The target is the probable acyl carrier protein PigG, from bacteria.

Target sequence: MLESKLINHIATQFLDGEKDGLDSQTPLFELNIVDSAAIFDLVDFLRQESKVSIGMQEIHPANFATVQSMVALVQRLKAHPEQGGAA

Starting nanobody, numbered sequentially along the chain: AVQLQASGGGFVQPGGSLRLSCAASGFTSGLLAMGWFRQAPGKEREFVSAINWRGGTAYYADSVKGRFTISRDNSKNTVYLQMNSLRAEDTATYYCAANISDPTGLEWTFYWGQGTQVTVSS

The two are predicted to dock like this:
Amino acid sequence: MLESKLINHIATQFLDGEKDGLDSQTPLFELNIVDSAAIFDLVDFLRQESKVSIGMQEIHPANFATVQSMVALVQRLKAHPEQGGAA
Amino acid sequence: AVQLQASGGGFVQPGGSLRLSCAASGFTSGLLAMGWFRQAPGKEREFVSAINWRGGTAYYADSVKGRFTISRDNSKNTVYLQMNSLRAEDTATYYCAANISDPTGLEWTFYWGQGTQVTVSS
């Protein structure tokens, strides 16, 4: 569920609603779909949708490179809530 | 040390306007983006707006689109948030944030400023 919600969110916020060609493995930075400022929006979206705490140590390019990377980040933080601590 | 100095909060009636500003200093590497979050009493901090520093691309939370405008002055390393058509629901402490790269450009660090209070009430 998070995967499809995240794809919809990215299409709405960054692609004017266009979802064609956007999937969980699309390289978001390399294709200029998102940038360093878009991370602010994505962190907030992930926190609201998944109720996880995302600490400063998790905010780096590898975790936000694809939808798949962000889903994996959330799954890891749900399994290990202590890793998401400070925010 | 990186410092973020926010100002411009205050009390305003519904429908009114306020302008927030935040100046960044003390960094030795590249400023990538600045933005704003807010936290109302009893609620989680939420994203408001952010701007890419170099290109000026702006992002907004759905709840503020069309009412808030983010801008920056690159020469002063200062971000602004123009808040129009304010509602009671906009009442919160507003926090400035910055995304700053290390010298290699491969790592990011987020910095948080002190909050400034915005109160919208009749």

Every structure and binding outcome here is a computer prediction, not a measurement.

## Trial 1: Positions 59 and 110

We begin with the binder mutations Y59→D in CDR2 and F110→W in CDR3, and the modelled interface deteriorates. In the starting design, Y59 lies against target F14, D35, A37 and A38 and hydrogen-bonds to D35, while F110 rests on target I39, F40, M56 and I59. The variant cannot be placed reliably, and we cannot blame either mutation alone. The starting design remains the template, our best design so far.

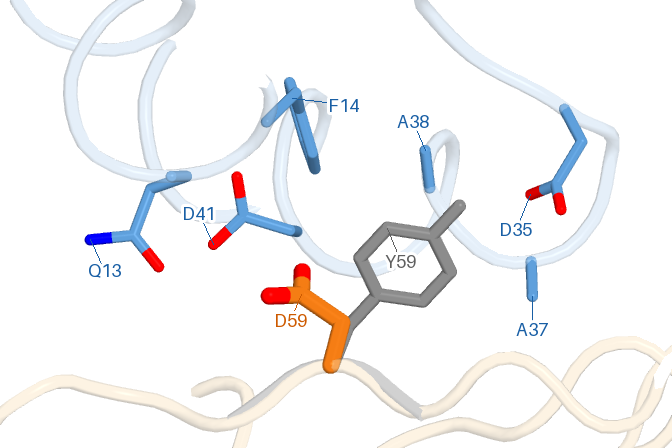
Y59→D overlaid on the template's pose, with the old side chain gray, the new one orange, and target residues including F14, D35 and D41 blue. Throughout, dashed lines are the polar contacts of just the one model drawn; some don't hold up in repeat predictions, and the text doesn't count them.

## Trial 2: A mutation in each CDR

Together, G35→L, N52→R and F110→L are predicted to impair binding. In the template, binder G35 just grazes target F40, and binder N52 hydrogen-bonds to target D35. Larger side chains might crowd those sites, and leucine offers less surface at 110, but without a dependable pose these remain guesses.

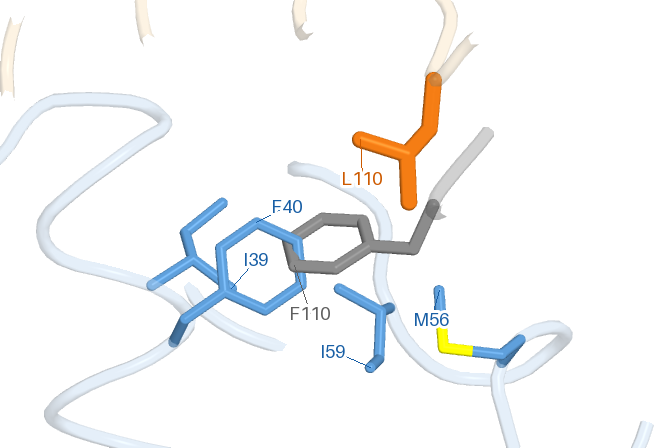
F110→L beside target I39, F40, M56 and I59.

## Trial 3: Positions 99 and 110

Now we pair N99→L with F110→W, both in CDR3, and the modelled interface improves. Where N99 hydrogen-bonds to the backbone of target S36, leucine packs against S36, I39 and F40. W110 keeps target F40, M56 and I59 but gives up I39. Nearby, binder A33 gains target F40 and binder W108 gains I59, while binder W112 loses M56.

Covering this hydrophobic patch plausibly outweighs the lost hydrogen bond, though the credit belongs to the pair. Both mutations enter the template.

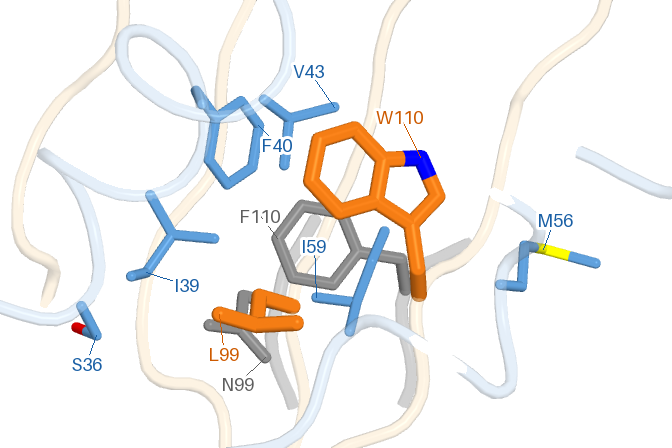
N99→L and F110→W among target S36, I39, F40, M56 and I59.

## Trial 4: Leucine at 110

With W110→L alone, the nanobody is less likely to bind, by the model. Leucine still reaches target F40 and I59, but no longer M56. Binder A50 also loses target A37, and binder A97 loses F40. A broad aromatic ring seems to span this patch better, so we keep tryptophan.

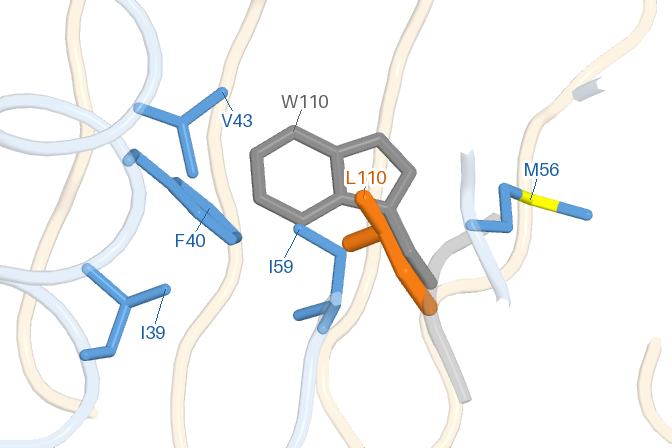
W110→L with target F40, M56 and I59.

## Trial 5: Positions 34 and 99

Next come M34→V and L99→H, which are predicted to impair binding. Binder M34 only brushes target F40, whereas L99 sits against S36, I39 and F40. A polar histidine may suit that greasy surface poorly, but we have no trustworthy pose and cannot separate the mutations.

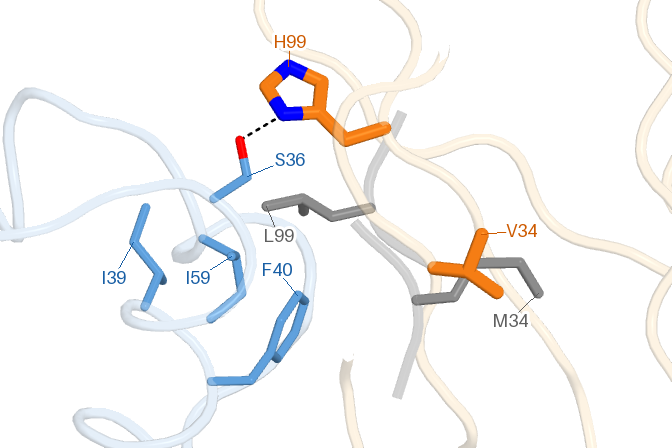
M34→V and L99→H near target S36, I39 and F40.

## Trial 6: Leucine at 59

When we make Y59→L by itself, the modelled interface deteriorates. Leucine cannot reproduce tyrosine's hydrogen bond to target D35, and it lacks the flat ring that lies against target F14. Its own contacts are uncertain, but a purely hydrophobic side chain may be a poor match for this partly polar site.

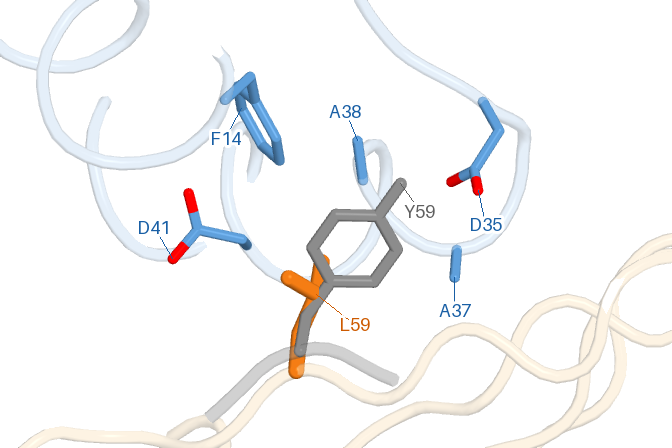
Y59→L beside target F14, D35, A37 and A38.

## Trial 7: Threonine at 58

One position earlier, A58→T leaves predicted binding about the same. Neither side chain makes lasting contact with the target, which fits the outcome. Binder W110 picks up target V43 without evident benefit, and the template keeps alanine.

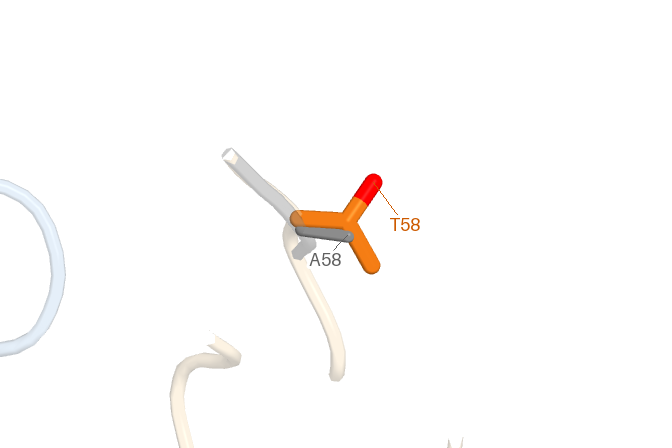
A58→T, with no target residue close enough to draw.

## Trial 8: Positions 32 and 52

Combining L32→E with N52→L makes the nanobody far less likely to bind, by the model. In the template, L32 touches target S36 and bonds to it through the backbone, while N52 hydrogen-bonds to target D35 and S36. No reliable pose emerges for the variant. Leucine cannot make those side-chain bonds, and glutamate may be repelled by target D35, so either could contribute.

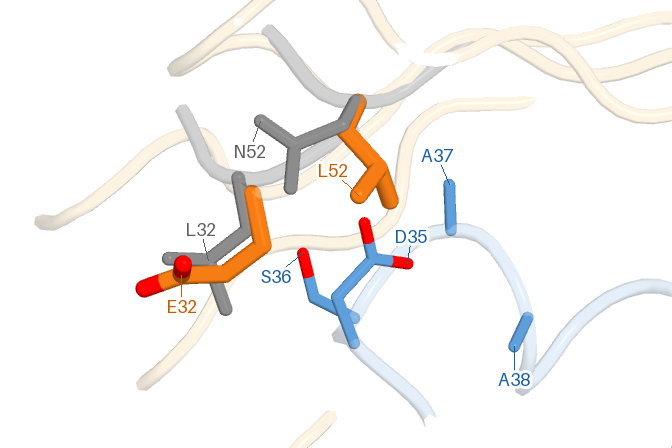
L32→E and N52→L overlaid on the template's pose, near target D35 and S36.

## Trial 9: Valines at 34 and 51

With M34→V and I51→V, the modelled interface deteriorates. Before and after, these positions only skim target F40 and A37, respectively. The differences lie next door: binder A33 gains target S36, but binder L32 loses its backbone hydrogen bond to S36, and binder N52 its bond to target D35. Perhaps the smaller side chains alter how the loops are supported.

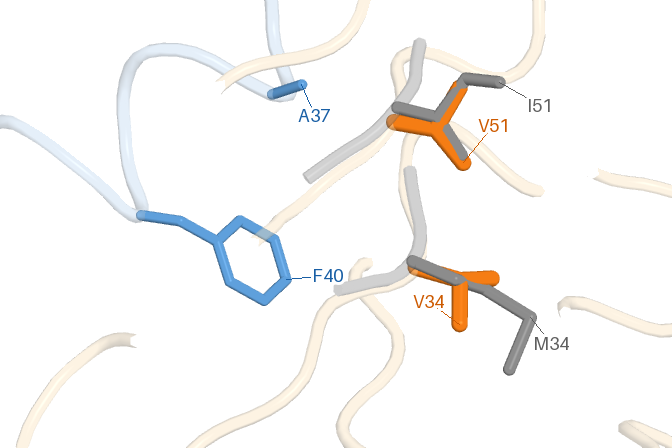
M34→V and I51→V with target A37 and F40.

## Trial 10: Positions 99 and 108

Back in CDR3, L99→H and W108→T are predicted to impair binding severely. The template's W108 stretches across target F29, I39, I59, H60 and P61, a surface much too broad for threonine. Losing that cover along with L99 probably strips away much of the hydrophobic interface, although the variant's placement is too uncertain to confirm it.

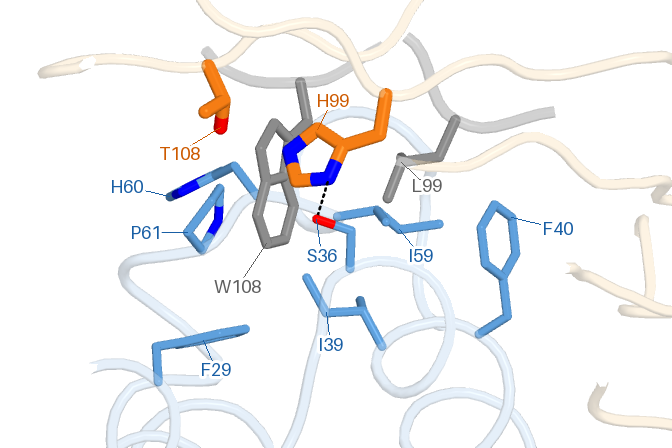
L99→H and W108→T among target F29, I39, F40, H60 and P61.

## Trial 11: Methionine at 35

We try G35→M alone, and the modelled interface deteriorates sharply. Binder G35 sits just within reach of target F40, and the methionine variant finds no convincing pose. Having no side chain may be glycine's advantage here, leaving room for the target's ring.

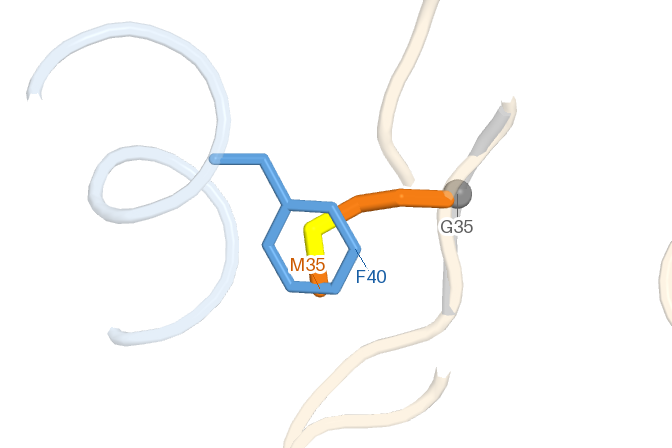
G35→M overlaid on the template's pose, beside target F40.

## Trial 12: Alanine at 106

After L106→A, the nanobody is about as likely to bind, by the model. Leucine only brushes target H60 and P61, and alanine still brushes P61, so this side chain appears to contribute little. Binder K65 loses its hydrogen bond to target Q13 at no clear cost. The template stands.

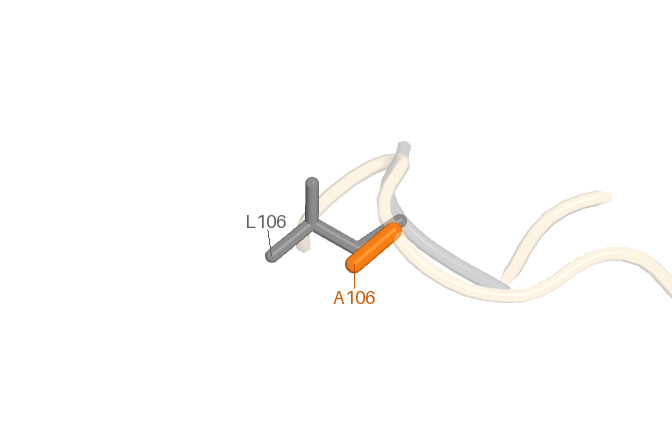
L106→A, with no target residue near enough to show.

## Trial 13: Asparagine at 57

The mutation T57→N makes little difference to predicted binding. Threonine hardly meets target D35, whereas asparagine hydrogen-bonds to it. Binder N52 loses its own bond to that aspartate, however, so we may simply be exchanging partners. We keep threonine.

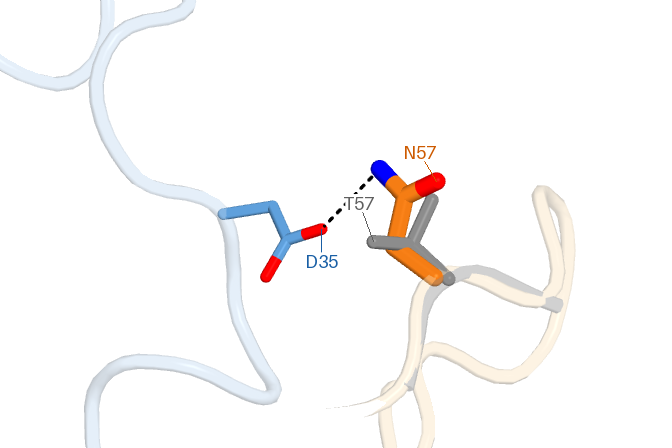
T57→N next to target D35.

## Trial 14: Alanine at 32

In CDR1, L32→A is predicted to improve binding. Alanine gives up leucine's packing against target S36 but keeps the backbone hydrogen bond, and binder A33 and W108 now settle against that serine. A smaller residue may let its neighbours fit more closely. Although binder R45 comes near the like-charged target R47, the balance is favorable, and A32 joins the template.

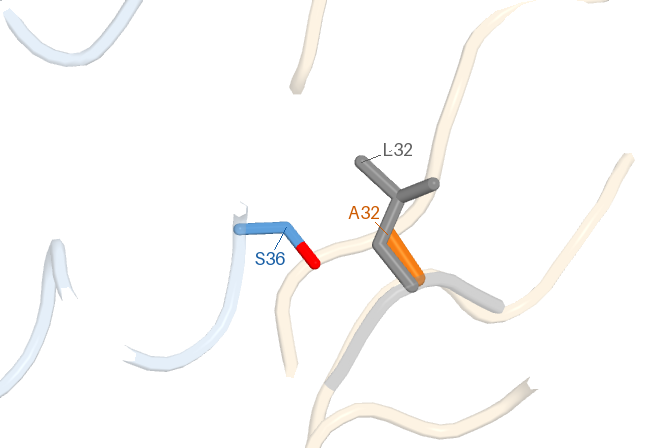
L32→A next to target S36.

## Trial 15: Positions 58, 59 and 106

Here we combine A58→T, Y59→D and L106→E, and the nanobody is more likely to bind, by the model. T58 makes no steady contact, and E106 only grazes target P61. D59 leaves tyrosine's partners D35, A37 and A38, keeps target F14, and hydrogen-bonds to target Q13. It also sits against target D41, despite their shared negative charge.

The backbone of binder Y60 gains a bond to target Q13 as binder D62 loses one. Binder L99 trades target S36 for I39, and W110 gains target V43. Recall that Y59→D belongs to a losing pair in trial 1, so its value may depend on its company. No mutation can take sole credit, and all three enter the template.

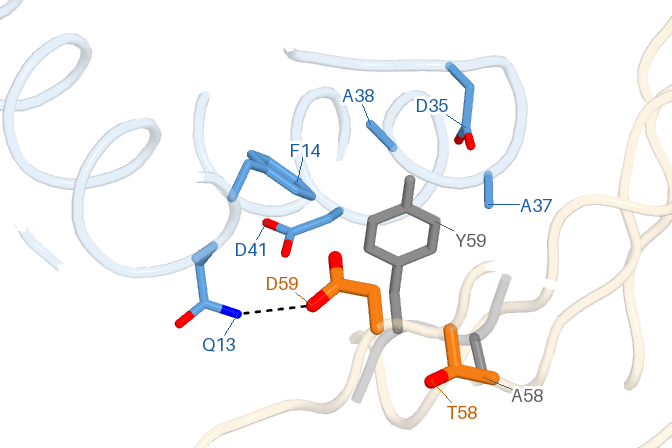
A58→T and Y59→D near target Q13, F14, D35 and D41.

## Trial 16: Positions 32 and 100

With A32→S and I100→F, the modelled interface improves. Serine keeps the backbone bond to target S36 and adds one through its hydroxyl, while neither residue at 100 steadily touches the target. Binder E106 gains a backbone bond to target H60, and L99 regains target S36, though binder A33, W108 and W110 each shed some packing.

The new hydrogen bonds are a tempting explanation, but F100 could also be shaping CDR3. We carry both mutations forward.

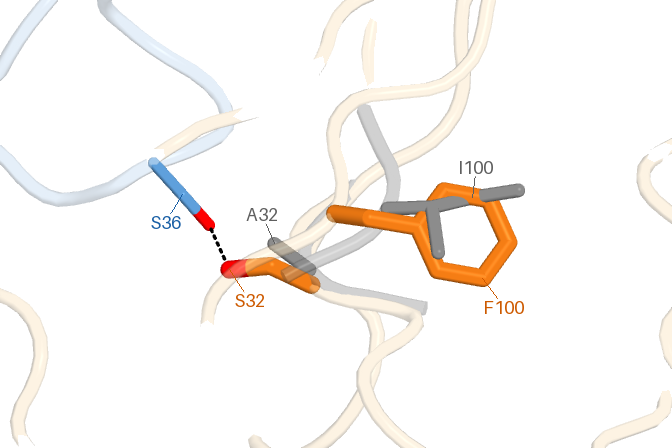
A32→S and I100→F with target S36.

## Trial 17: Proline at 35

The mutation G35→P is predicted to impair binding greatly. Glycine's light contact with target F40 gives way to a complex that cannot be placed with confidence. Proline adds bulk and constrains the backbone, and as with leucine and methionine, the likely lesson is that this position has little room.

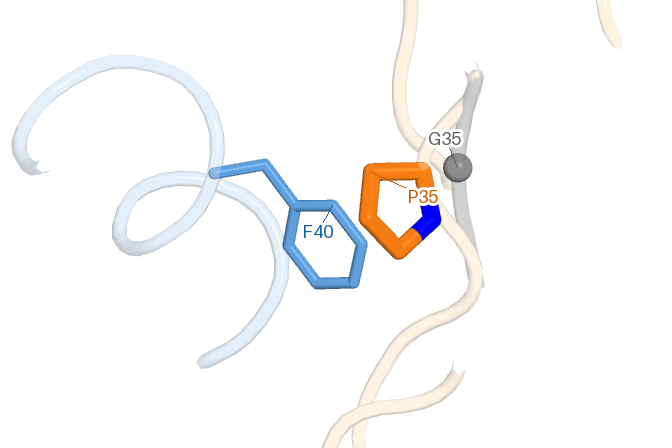
G35→P overlaid on the template's pose, beside target F40.

## Trial 18: Positions 99 and 107

Pairing L99→Y with E107→D leaves the nanobody much less likely to bind, by the model. The template's L99 fits against target S36, I39 and F40, while its E107 scarcely reaches target H60 and P61. Tyrosine may be too large or too polar here, but there is no secure pose, and D107 may share the blame. We keep neither.

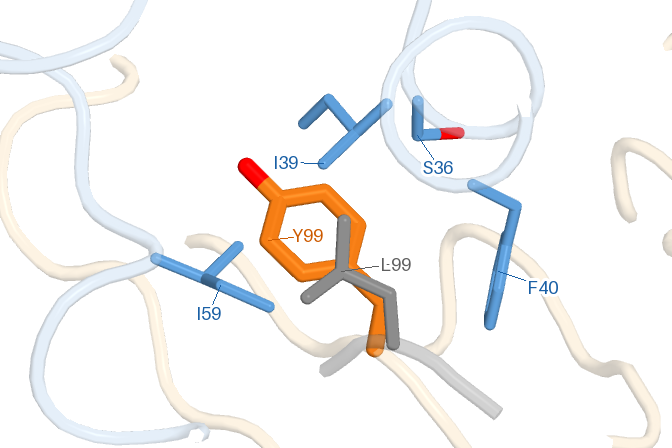
L99→Y among target S36, I39, F40 and I59.

## What the predictions favor

The best design is the template from trial 16, which is far more likely to bind than the start, by the model. It carries L32→S, A58→T, Y59→D, N99→L, I100→F, L106→E and F110→W.

Final sequence: AVQLQASGGGFVQPGGSLRLSCAASGFTSGLSAMGWFRQAPGKEREFVSAINWRGGTTDYADSVKGRFTISRDNSKNTVYLQMNSLRAEDTATYYCAALFSDPTGEEWTWYWGQGTQVTVSS

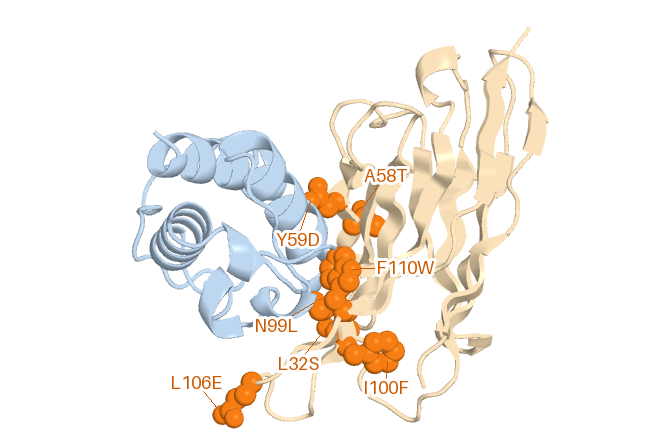
The final complex, with the target pale blue, the binder pale orange, and side chains that differ from the start as orange spheres.

So what does PigG want from a binder? Above all, the predictions favor hydrophobic cover around target I39 and F40. Leucine at binder 99 meets both, tryptophan at 110 extends to target M56 and I59, and tryptophan at 108 reaches target F29, H60, P61 and F64. Binder A33, F37, F47, A50 and A97 complete the setting for target F40, with glycine at 35 apparently leaving it room.

Around that core, they favor polar partners. A small residue at binder 32, serine in the best design, joins N52 in bonding to target S36, and binder T57 bonds to target D35. Binder D59, K65 and the Y60 backbone engage target Q13, though aspartate at 59 is favored only as part of a combination. In the framework, binder E44 forms a salt bridge with target R47, a pairing no trial tests.

The predictions argue against replacing glycine at binder 35, and against leucine at 59 or 110. On the weaker evidence of combined mutations, they also discourage histidine or tyrosine at 99, shrinking W108, replacing N52, glutamate at 32, and valines at 34 and 51.